The binder covers a patch of CutA, a divalent-cation tolerance protein from Xanthobacter, where two helices lie beside a proline-containing loop and part of a sheet. Small alanine side chains sit among glutamates and arginines on the helices, while the loop and strands contribute aromatic rings.

The target sequence is: MQPRLVYTTFPAREAAEEVARALVEARLVACANILPGMVSIYRWAGQVERADEVVMILKTTSARASDVVEAVRARHPYEVPAILVLPVEGGLAAYLGWIGAEVADEPA

The starting design, a helical minibinder of 80 residues, is: GLSVEEKKELLKKLAKELRELAERFKKEKERTGKDNEELKKQIFAKMREINRIAIQAGVDKEYAPLDKESLQALYGSRRR

Modelled complex:
């Protein structure tokens, strides 16, 4: 088992919470952290735009990370949402072990 | 319990019900200018039920019963 973070952003906390609940219940992720107060600056239709959003960080394993990406994408209100897989170089061994214990190896 | 094939058939029925709820939500929002909070709660409950069954049936990766327009109506209209 190698741990992975999945970074993604949402237009509203409620959207992130519903996706997080579904993924935790399915044991695709061990947990989700939702951080309010994020400001996105991005180019759209030739103009630089500003939006208030939330960041969600999902904790999962290398074996399930691609499933997490697709599960988030399918439930995401954006056509091309930010969904990025980040490696975890290291961390508290007990916490990393807990991630591996909570994430199911494959669907039931 | 239900077989994978029986779960897939149940998902089709639930997805139809969800899409009907989403259409009612959009129509009422257009009419009143406000989110109907009770319909919204029913939509979320249905989505959670569908998600649990889809995961149990091994189809959660590709299953997306609401289109992006409906999700945007629920959560706010914006592309990223």
């Amino acid at each position: 088992m190698q741990p992975r973070l999945v970074y993604t952003t949402f237009p509203a906390r409620e959207a992130a919470e519903e996706v997080a609940r579904a993924l935790v219940e399915a044991r695709l992720v061990a947990c989700a952290n939702i951080l309010p107060g994020m400001v996105s600056i991005y180019r759209w239709a030739g103009q630089v735009e500003r939006a208030d959003e939330v960041v969600m960080i999902l904790k999962t394993t290398s074996a399930r990370a691609s499933d997490v990406v697709e599960a988030v994408r399918a439930r995401h209100p954006y056509e091309v949402p930010a969904i990025l897989v980040l490696p975890v170089e290291g961390g508290l061994a007990a916490y990393l072990g807990w991630i591996g214990a909570e994430v199911a190896d494959e669907p039931a | 319990g239900l077989s994978v094939e029986e779960k897939k058939e149940l998902l089709k029925k639930l997805a139809k019900e969800l899409r009907e709820l989403a259409e009612r939500f959009k129509k009422e929002k257009e009419r009143t200018g406000k989110d109907n909070e009770e319909l919204k709660k029913q939509i979320f409950a249905k989505m959670r039920e569908i998600n649990r069954i889809a995961i149990q049936a091994g189809v959660d990766k590709e299953y997306a019963p609401l289109d992006k327009e409906s999700l945007q109506a629920l959560y706010g209209s914006r592309r990223r």

All structures and changes in binding described here come from computation, with nothing measured in a laboratory. Every mutation is in the binder, and each step is built on the best design so far and compared with it.

Does predicted binding go up, go down or stay flat after L71I?

It goes down, and leucine stays. L71, in the binder's third helix, rests against P77 in the target's loop. The isoleucine variant cannot be placed reliably on the target, so its contacts are unknown. The two side chains are the same size, but isoleucine branches closer to the backbone, which may suit both the helix and the proline ring less well.

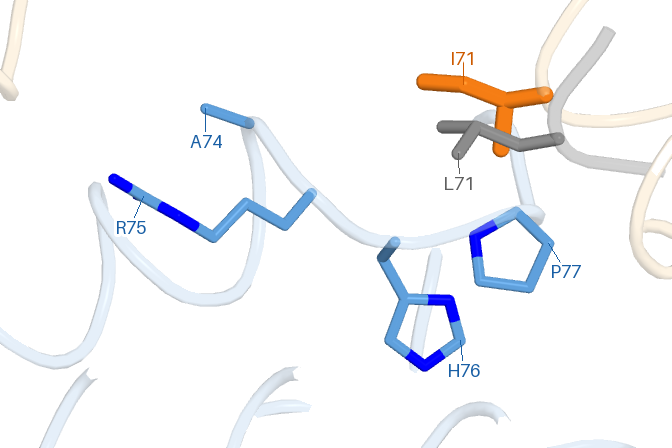
L71I beside target A74, R75, H76 and P77, with the old side chain in gray, the new one in orange and target residues in blue. Each close-up shows one of several predicted models, with close polar atoms joined by dashes; the text goes by what most predictions agree on, which may be fewer bonds.

Is I55R positive, negative or neutral for predicted affinity?

Negative, most likely, so it is dropped. I55, in the binder's second helix, lies against target A26, and with arginine there the model finds no dependable arrangement. An alanine methyl group offers only a small nonpolar surface, probably a poor partner for a long, charged side chain.

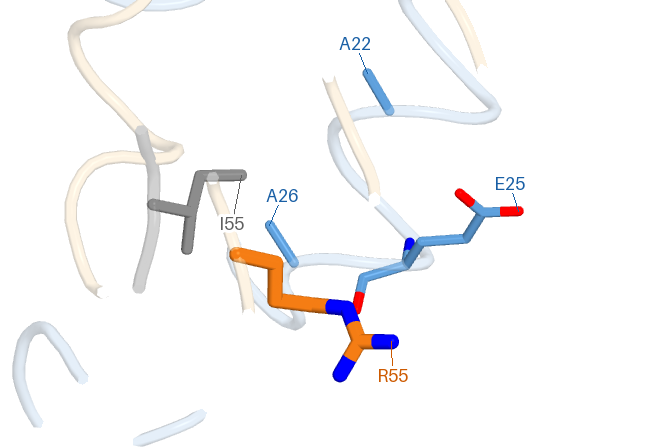
I55R with target A22, E25 and A26.

Can a variant carrying F44R and R48N out-bind the best design so far?

No, it is predicted to fall short, and neither mutation is kept. Both sit in the binder's second helix. F44 lies across target E14 and E18, while R48 forms a salt bridge with target E18 and touches the like-charged target R21. The variant's position is uncertain. Asparagine cannot supply that salt bridge, which may matter, but its effect cannot be separated from that of the new arginine.

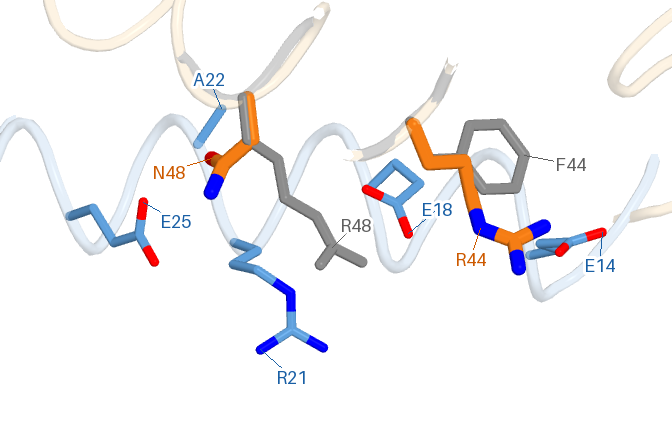
F44R and R48N laid onto the earlier design's pose, near target E14, E18 and R21.

Where does a variant with N36S and R78K stand against the best design so far?

It is ahead in predicted binding, and both mutations are carried forward. Both lie in binder loops. Position 36 has no lasting contact with the target before or after, and R78 only grazes target Y78, with the lysine finding no stable partner. Elsewhere, binder I55 gains contact with target E25, binder R52 loses its salt bridge to that glutamate, and binder K61 leaves target E70. These contacts do not explain the gain or show which mutation supplies it.

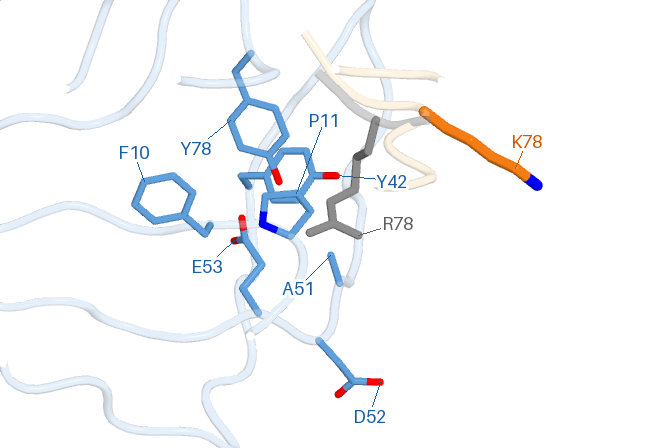
R78K with nearby target residues, including P11, Y42, E53 and Y78.

Are R52N and L71S together a favourable change for binding?

No, they are predicted to be strongly unfavourable, and both are discarded. R52, in the binder's second helix, now only brushes target E25, whereas binder L71 sits against target P77. No trustworthy complex emerges for the variant. A small, polar serine would probably cover the proline poorly, in keeping with the setback from L71I, although R52N may share the blame.

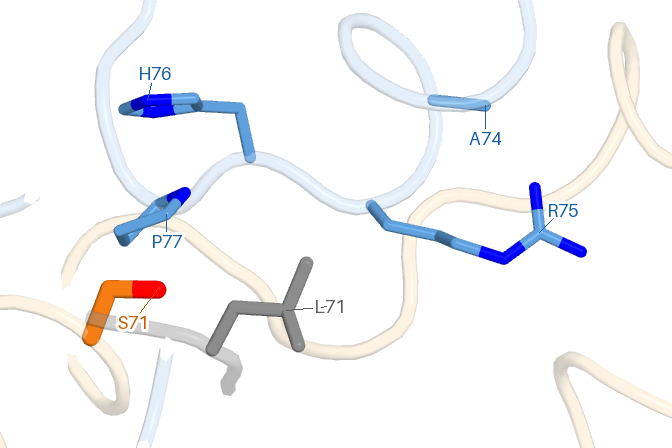
L71S beside target A74, R75, H76 and P77.

After Q56E, is binding up, down or flat?

Flat, by prediction, so glutamine remains. Position 56 belongs to the binder's second helix, and neither glutamine nor glutamate keeps hold of the target from there. The added negative charge seems too far from the interface to matter, even though the neighbouring I55 is part of it.

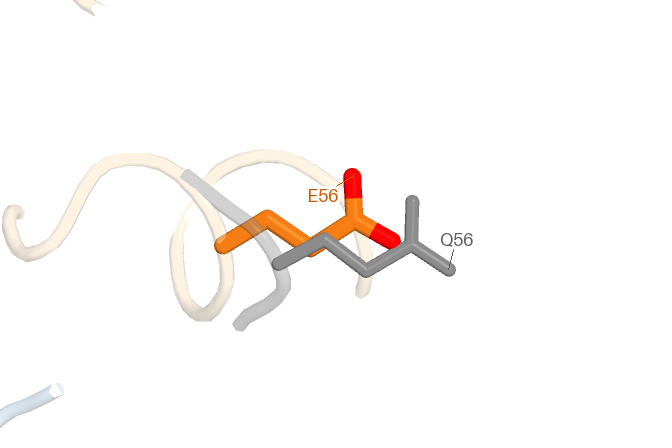
Q56E, with no target residue close enough to be drawn.

How does L74I rate for affinity: positive, negative or neutral?

Most likely neutral, according to the computation, and it is not adopted. Neither side chain at this position in the binder's third helix makes a persistent contact with the target. The same swap is costly at binder position 71, which suggests that branching matters more where a side chain must fit against a partner.

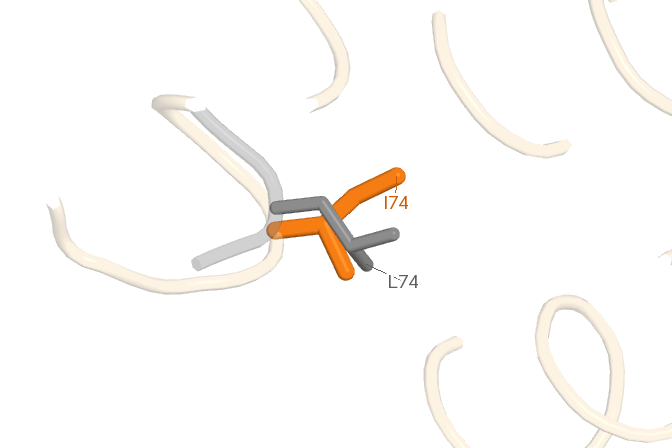
L74I, with no target residue within drawing range.

Can the I55D variant bind more tightly than the best design so far?

No, its predicted binding falls far short, and isoleucine stays. Binder I55 now leans on both E25 and A26 of the target, while the aspartate variant has no reliable placement. Aspartate would remove nonpolar surface and bring a negative charge close to the target's glutamate. Since arginine also does poorly here, the site appears to prefer a hydrophobic group to either charge.

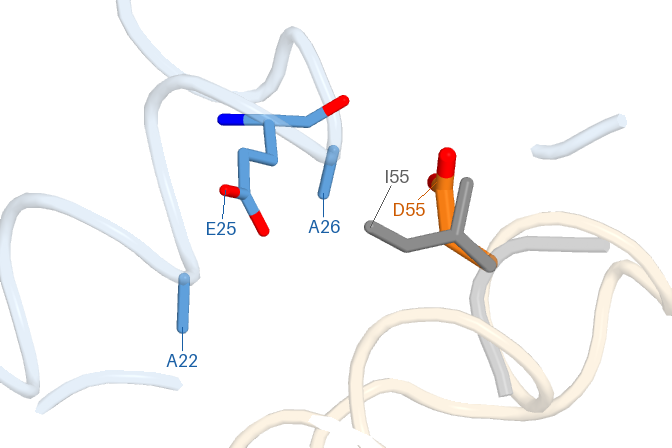
I55D laid onto the earlier design's pose, with target A22, E25 and A26.

Is the K61Y variant ahead of, behind or level with the best design so far?

It is far behind in modelled binding and is set aside. K61, in the binder's third helix, lies against target D67 and forms a salt bridge with it. Where the tyrosine variant sits is unresolved. Tyrosine cannot replace the charge pairing, and its rigid ring may be harder to accommodate than a flexible lysine.

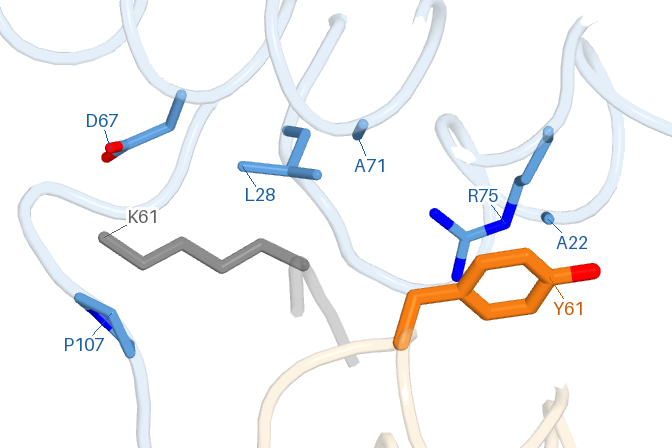
K61Y overlaid on the earlier design's pose, near target D67, A71 and R75.

Does R52H count as a favourable change?

It is predicted to be neither favourable nor harmful, so arginine is retained. Binder R52 has only a glancing contact with target E25, and histidine makes no regular contact at all. With the original salt bridge already gone, there is presumably little left to lose here.

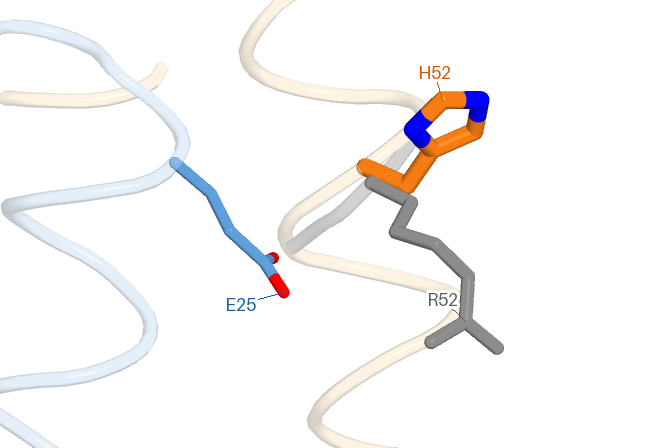
R52H with target E25.

Which way does binding move, if at all, after F44R and K68V?

Sharply down in the prediction, and both are rejected. Binder F44 covers target E14 and E18. K68, in the binder's third helix, donates hydrogen bonds to the backbone of target R73, H76 and Y78, despite the arginine's like charge, and lies along target Y78 and E79. The variant yields no credible pose. Valine's short, nonpolar side chain cannot make those bonds, a plausible cause, but F44R also appears in an earlier losing pair and neither mutation is tested alone.

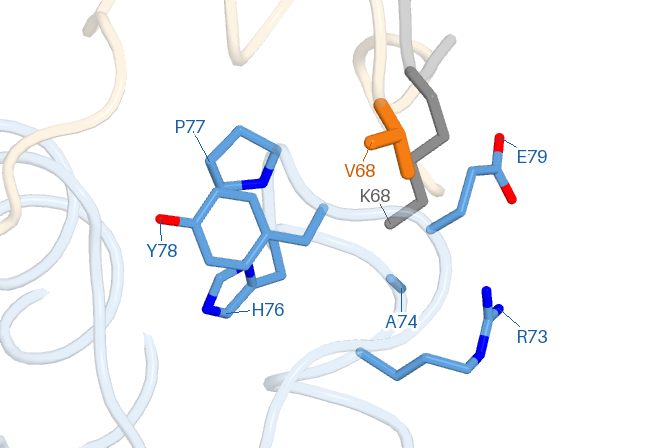
K68V laid onto the earlier design's pose, with target R73, H76, Y78 and E79.

Taken together, are A15L and R79P positive, negative or neutral for affinity?

Strongly negative, the prediction suggests, so neither is carried forward. A15 in the binder's first helix has no regular partner on the target. R79, in the binder's tail, lies against target Y42 and Y78 and pairs with target E53. The new contacts cannot be established. Proline would remove the charge and constrain the tail, while a bulkier leucine might disturb the binder's own fold, and either could contribute.

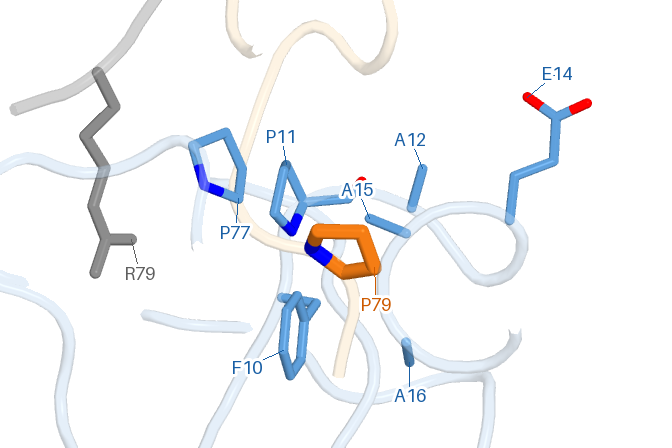
R79P overlaid on the earlier design's pose, near target P11, A12, E14, A15 and P77.

Can the combination of K40G and R80E out-bind the best design so far?

No, it is computed to bind much less well and is dropped. K40, in the binder's second helix, forms a salt bridge with target E14. At this stage binder R80 touches target Y78 and shares a backbone hydrogen bond with target E79. The variant's placement is too uncertain to read. Glycine may loosen the helix, and glutamate may be repelled by nearby acidic target residues, but this step cannot distinguish the two effects.

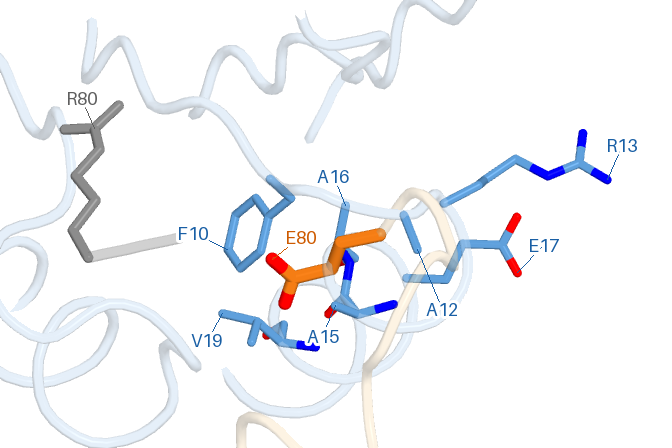
R80E laid onto the earlier design's pose, near target A12, R13, A16 and E17.

Where do Q72Y and S77W leave the variant relative to the best design so far?

Far behind in expected binding, and neither is kept. Q72, in the binder's third helix, rests on target P77 and hydrogen-bonds to its backbone, while S77 in the binder's tail touches target P11. The model cannot settle on a position for the variant. Large aromatic rings may crowd these prolines or disrupt the hydrogen bond, though each mutation's share is unknown.

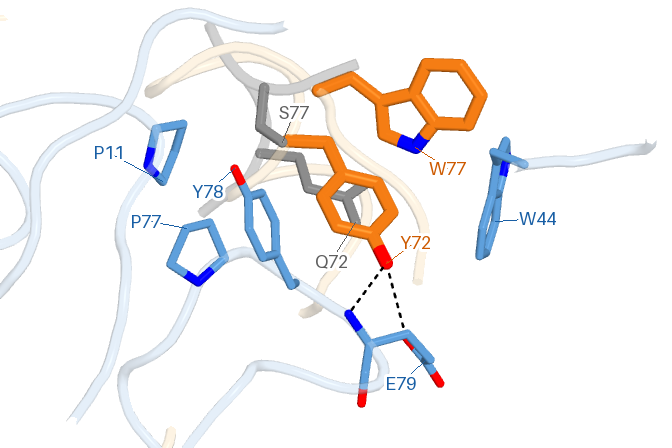
Q72Y and S77W with target P11, W44, P77, Y78 and E79.

Is R79Y a favourable change for binding the target?

No, the prediction is unfavourable, and arginine stays. Binder R79 combines contact with the rings of target Y42 and Y78 with a salt bridge to target E53. The tyrosine variant gives no dependable picture of its contacts. A ring could in principle meet the other rings, but it has no positive charge for the glutamate, so aromatic contact alone is probably not enough.

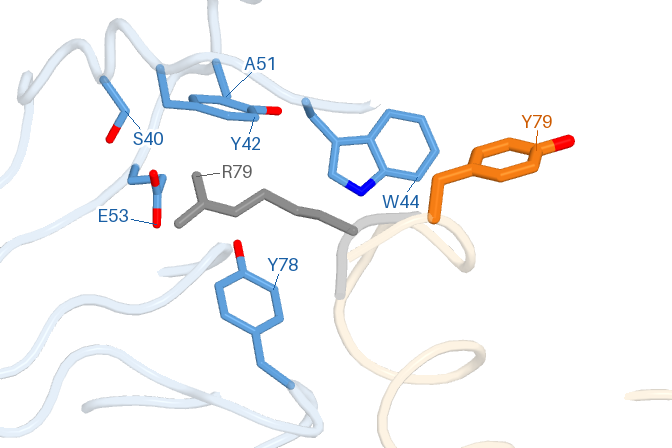
R79Y with target Y42, W44, E53 and Y78.

Does Q72R send binding up, send it down or leave it flat?

Predicted binding goes up, and the mutation is carried forward. Like the glutamine it replaces, binder R72 lies against target P77 and hydrogen-bonds to its backbone. It also forms a salt bridge with target E79. The gain probably comes from a side chain that preserves the old interactions while having the length and charge to add another.

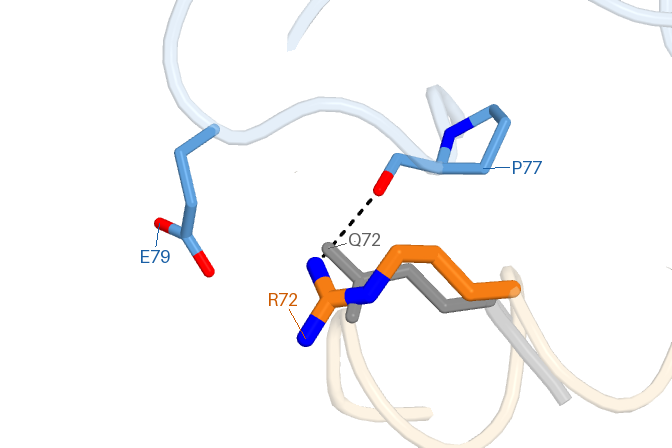
Q72R with target P77 and E79.

Should D67E be rated positive, negative or neutral for affinity?

Strongly positive in the prediction, and it joins the design. D67 in the binder's third helix has no sustained contact with the target, whereas glutamate, longer by one methylene group, lies against target R75 and forms a salt bridge with it. The binder also shifts. Its F44 gains contact with target A15, its M47 meets target E18, and its R48 adds a hydrogen bond, involving the backbone, with that same glutamate. In exchange, binder K40 loses its salt bridge to target E14, and binder D60 parts from target A26 and R75. The extra reach plausibly allows the new charge pair, though the altered seating may supply some of the gain.

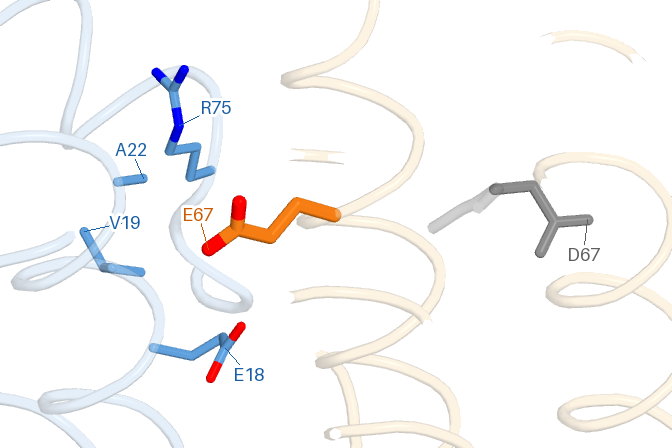
D67E with target E18, V19, A22 and R75, the old binder laid onto the new pose.

Can the F44N variant out-bind the best design so far?

No, the two are predicted to roughly tie, so phenylalanine stays. Binder F44 spans target E14, A15 and E18, while asparagine reaches only E18. Binder M47 loses its contact with that glutamate, and binder R48 its added hydrogen bond. However, binder L71 now meets target E18, binder Y75 meets target E14, and binder K68 bonds to the backbone of target Y78 while moving away from the charge of target R73. These adjustments may offset the loss of the ring.

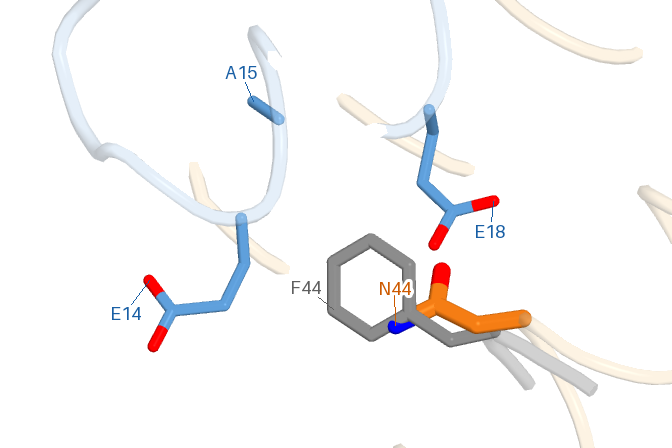
F44N with target E14, A15 and E18.

Where does the R80L variant stand beside the best design so far?

It is about level in computed binding and is not taken up. Binder R80, at the tip of the tail, now lies against target Y42 and W44 and pairs with target E53. Leucine retains only the tryptophan contact. The contacts do not explain why this costs so little, although this arginine changes partners between designs and may be only loosely held.

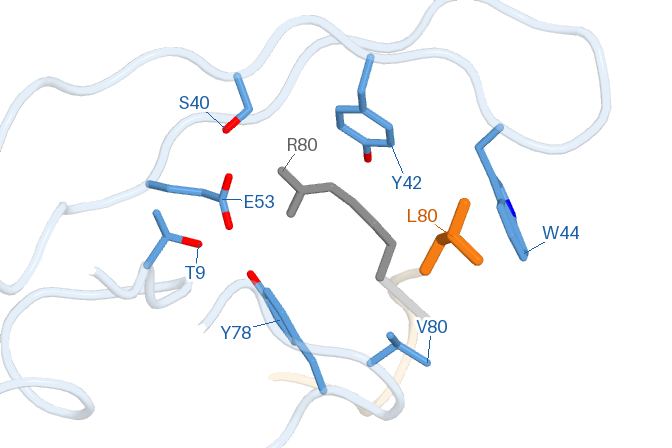
R80L with target Y42, W44, E53 and Y78.

Which design comes out best overall?

It is the one carrying N36S, D67E, Q72R and R78K, which has a confidently modelled interface and is predicted to bind far better than the starting design.

Its sequence is: GLSVEEKKELLKKLAKELRELAERFKKEKERTGKDSEELKKQIFAKMREINRIAIQAGVDKEYAPLEKESLRALYGSKRR

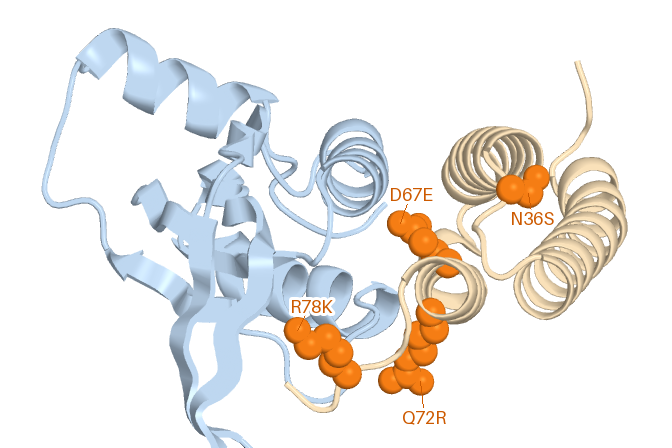
The whole final complex, with the target in pale blue, the binder in pale orange and the side chains that differ from the start as orange spheres.

What does this target want from a binder?

The predictions favour a third helix with long, charged side chains that reach their partners. The clearest gains come from binder E67, which pairs with target R75, and binder R72, which holds the backbone of target P77 while pairing with target E79. Positive residues also fare better than tyrosine at binder positions 61 and 79, although their earlier salt bridges are absent from the final model, where binder R79 meets target W44, E79 and V80. Binder K68 looks worth preserving for its hydrogen bonds to the target's backbone, as does binder R48 for its salt bridge to target E18, but each is tested only alongside another mutation.

Among these polar contacts, the predictions favour well-fitted hydrophobic side chains: binder L71 against target P77 and A15, and binder I55 against target E25 and A26. Binder positions 44, 52, 56, 74 and 80 each tolerate the one mutation tried alone there, without a predicted gain. The changes to avoid, on this computed evidence, are a charge of either sign at binder position 55, a reshaped leucine at 71, and an aromatic ring in place of the positive side chain at 61 or 79.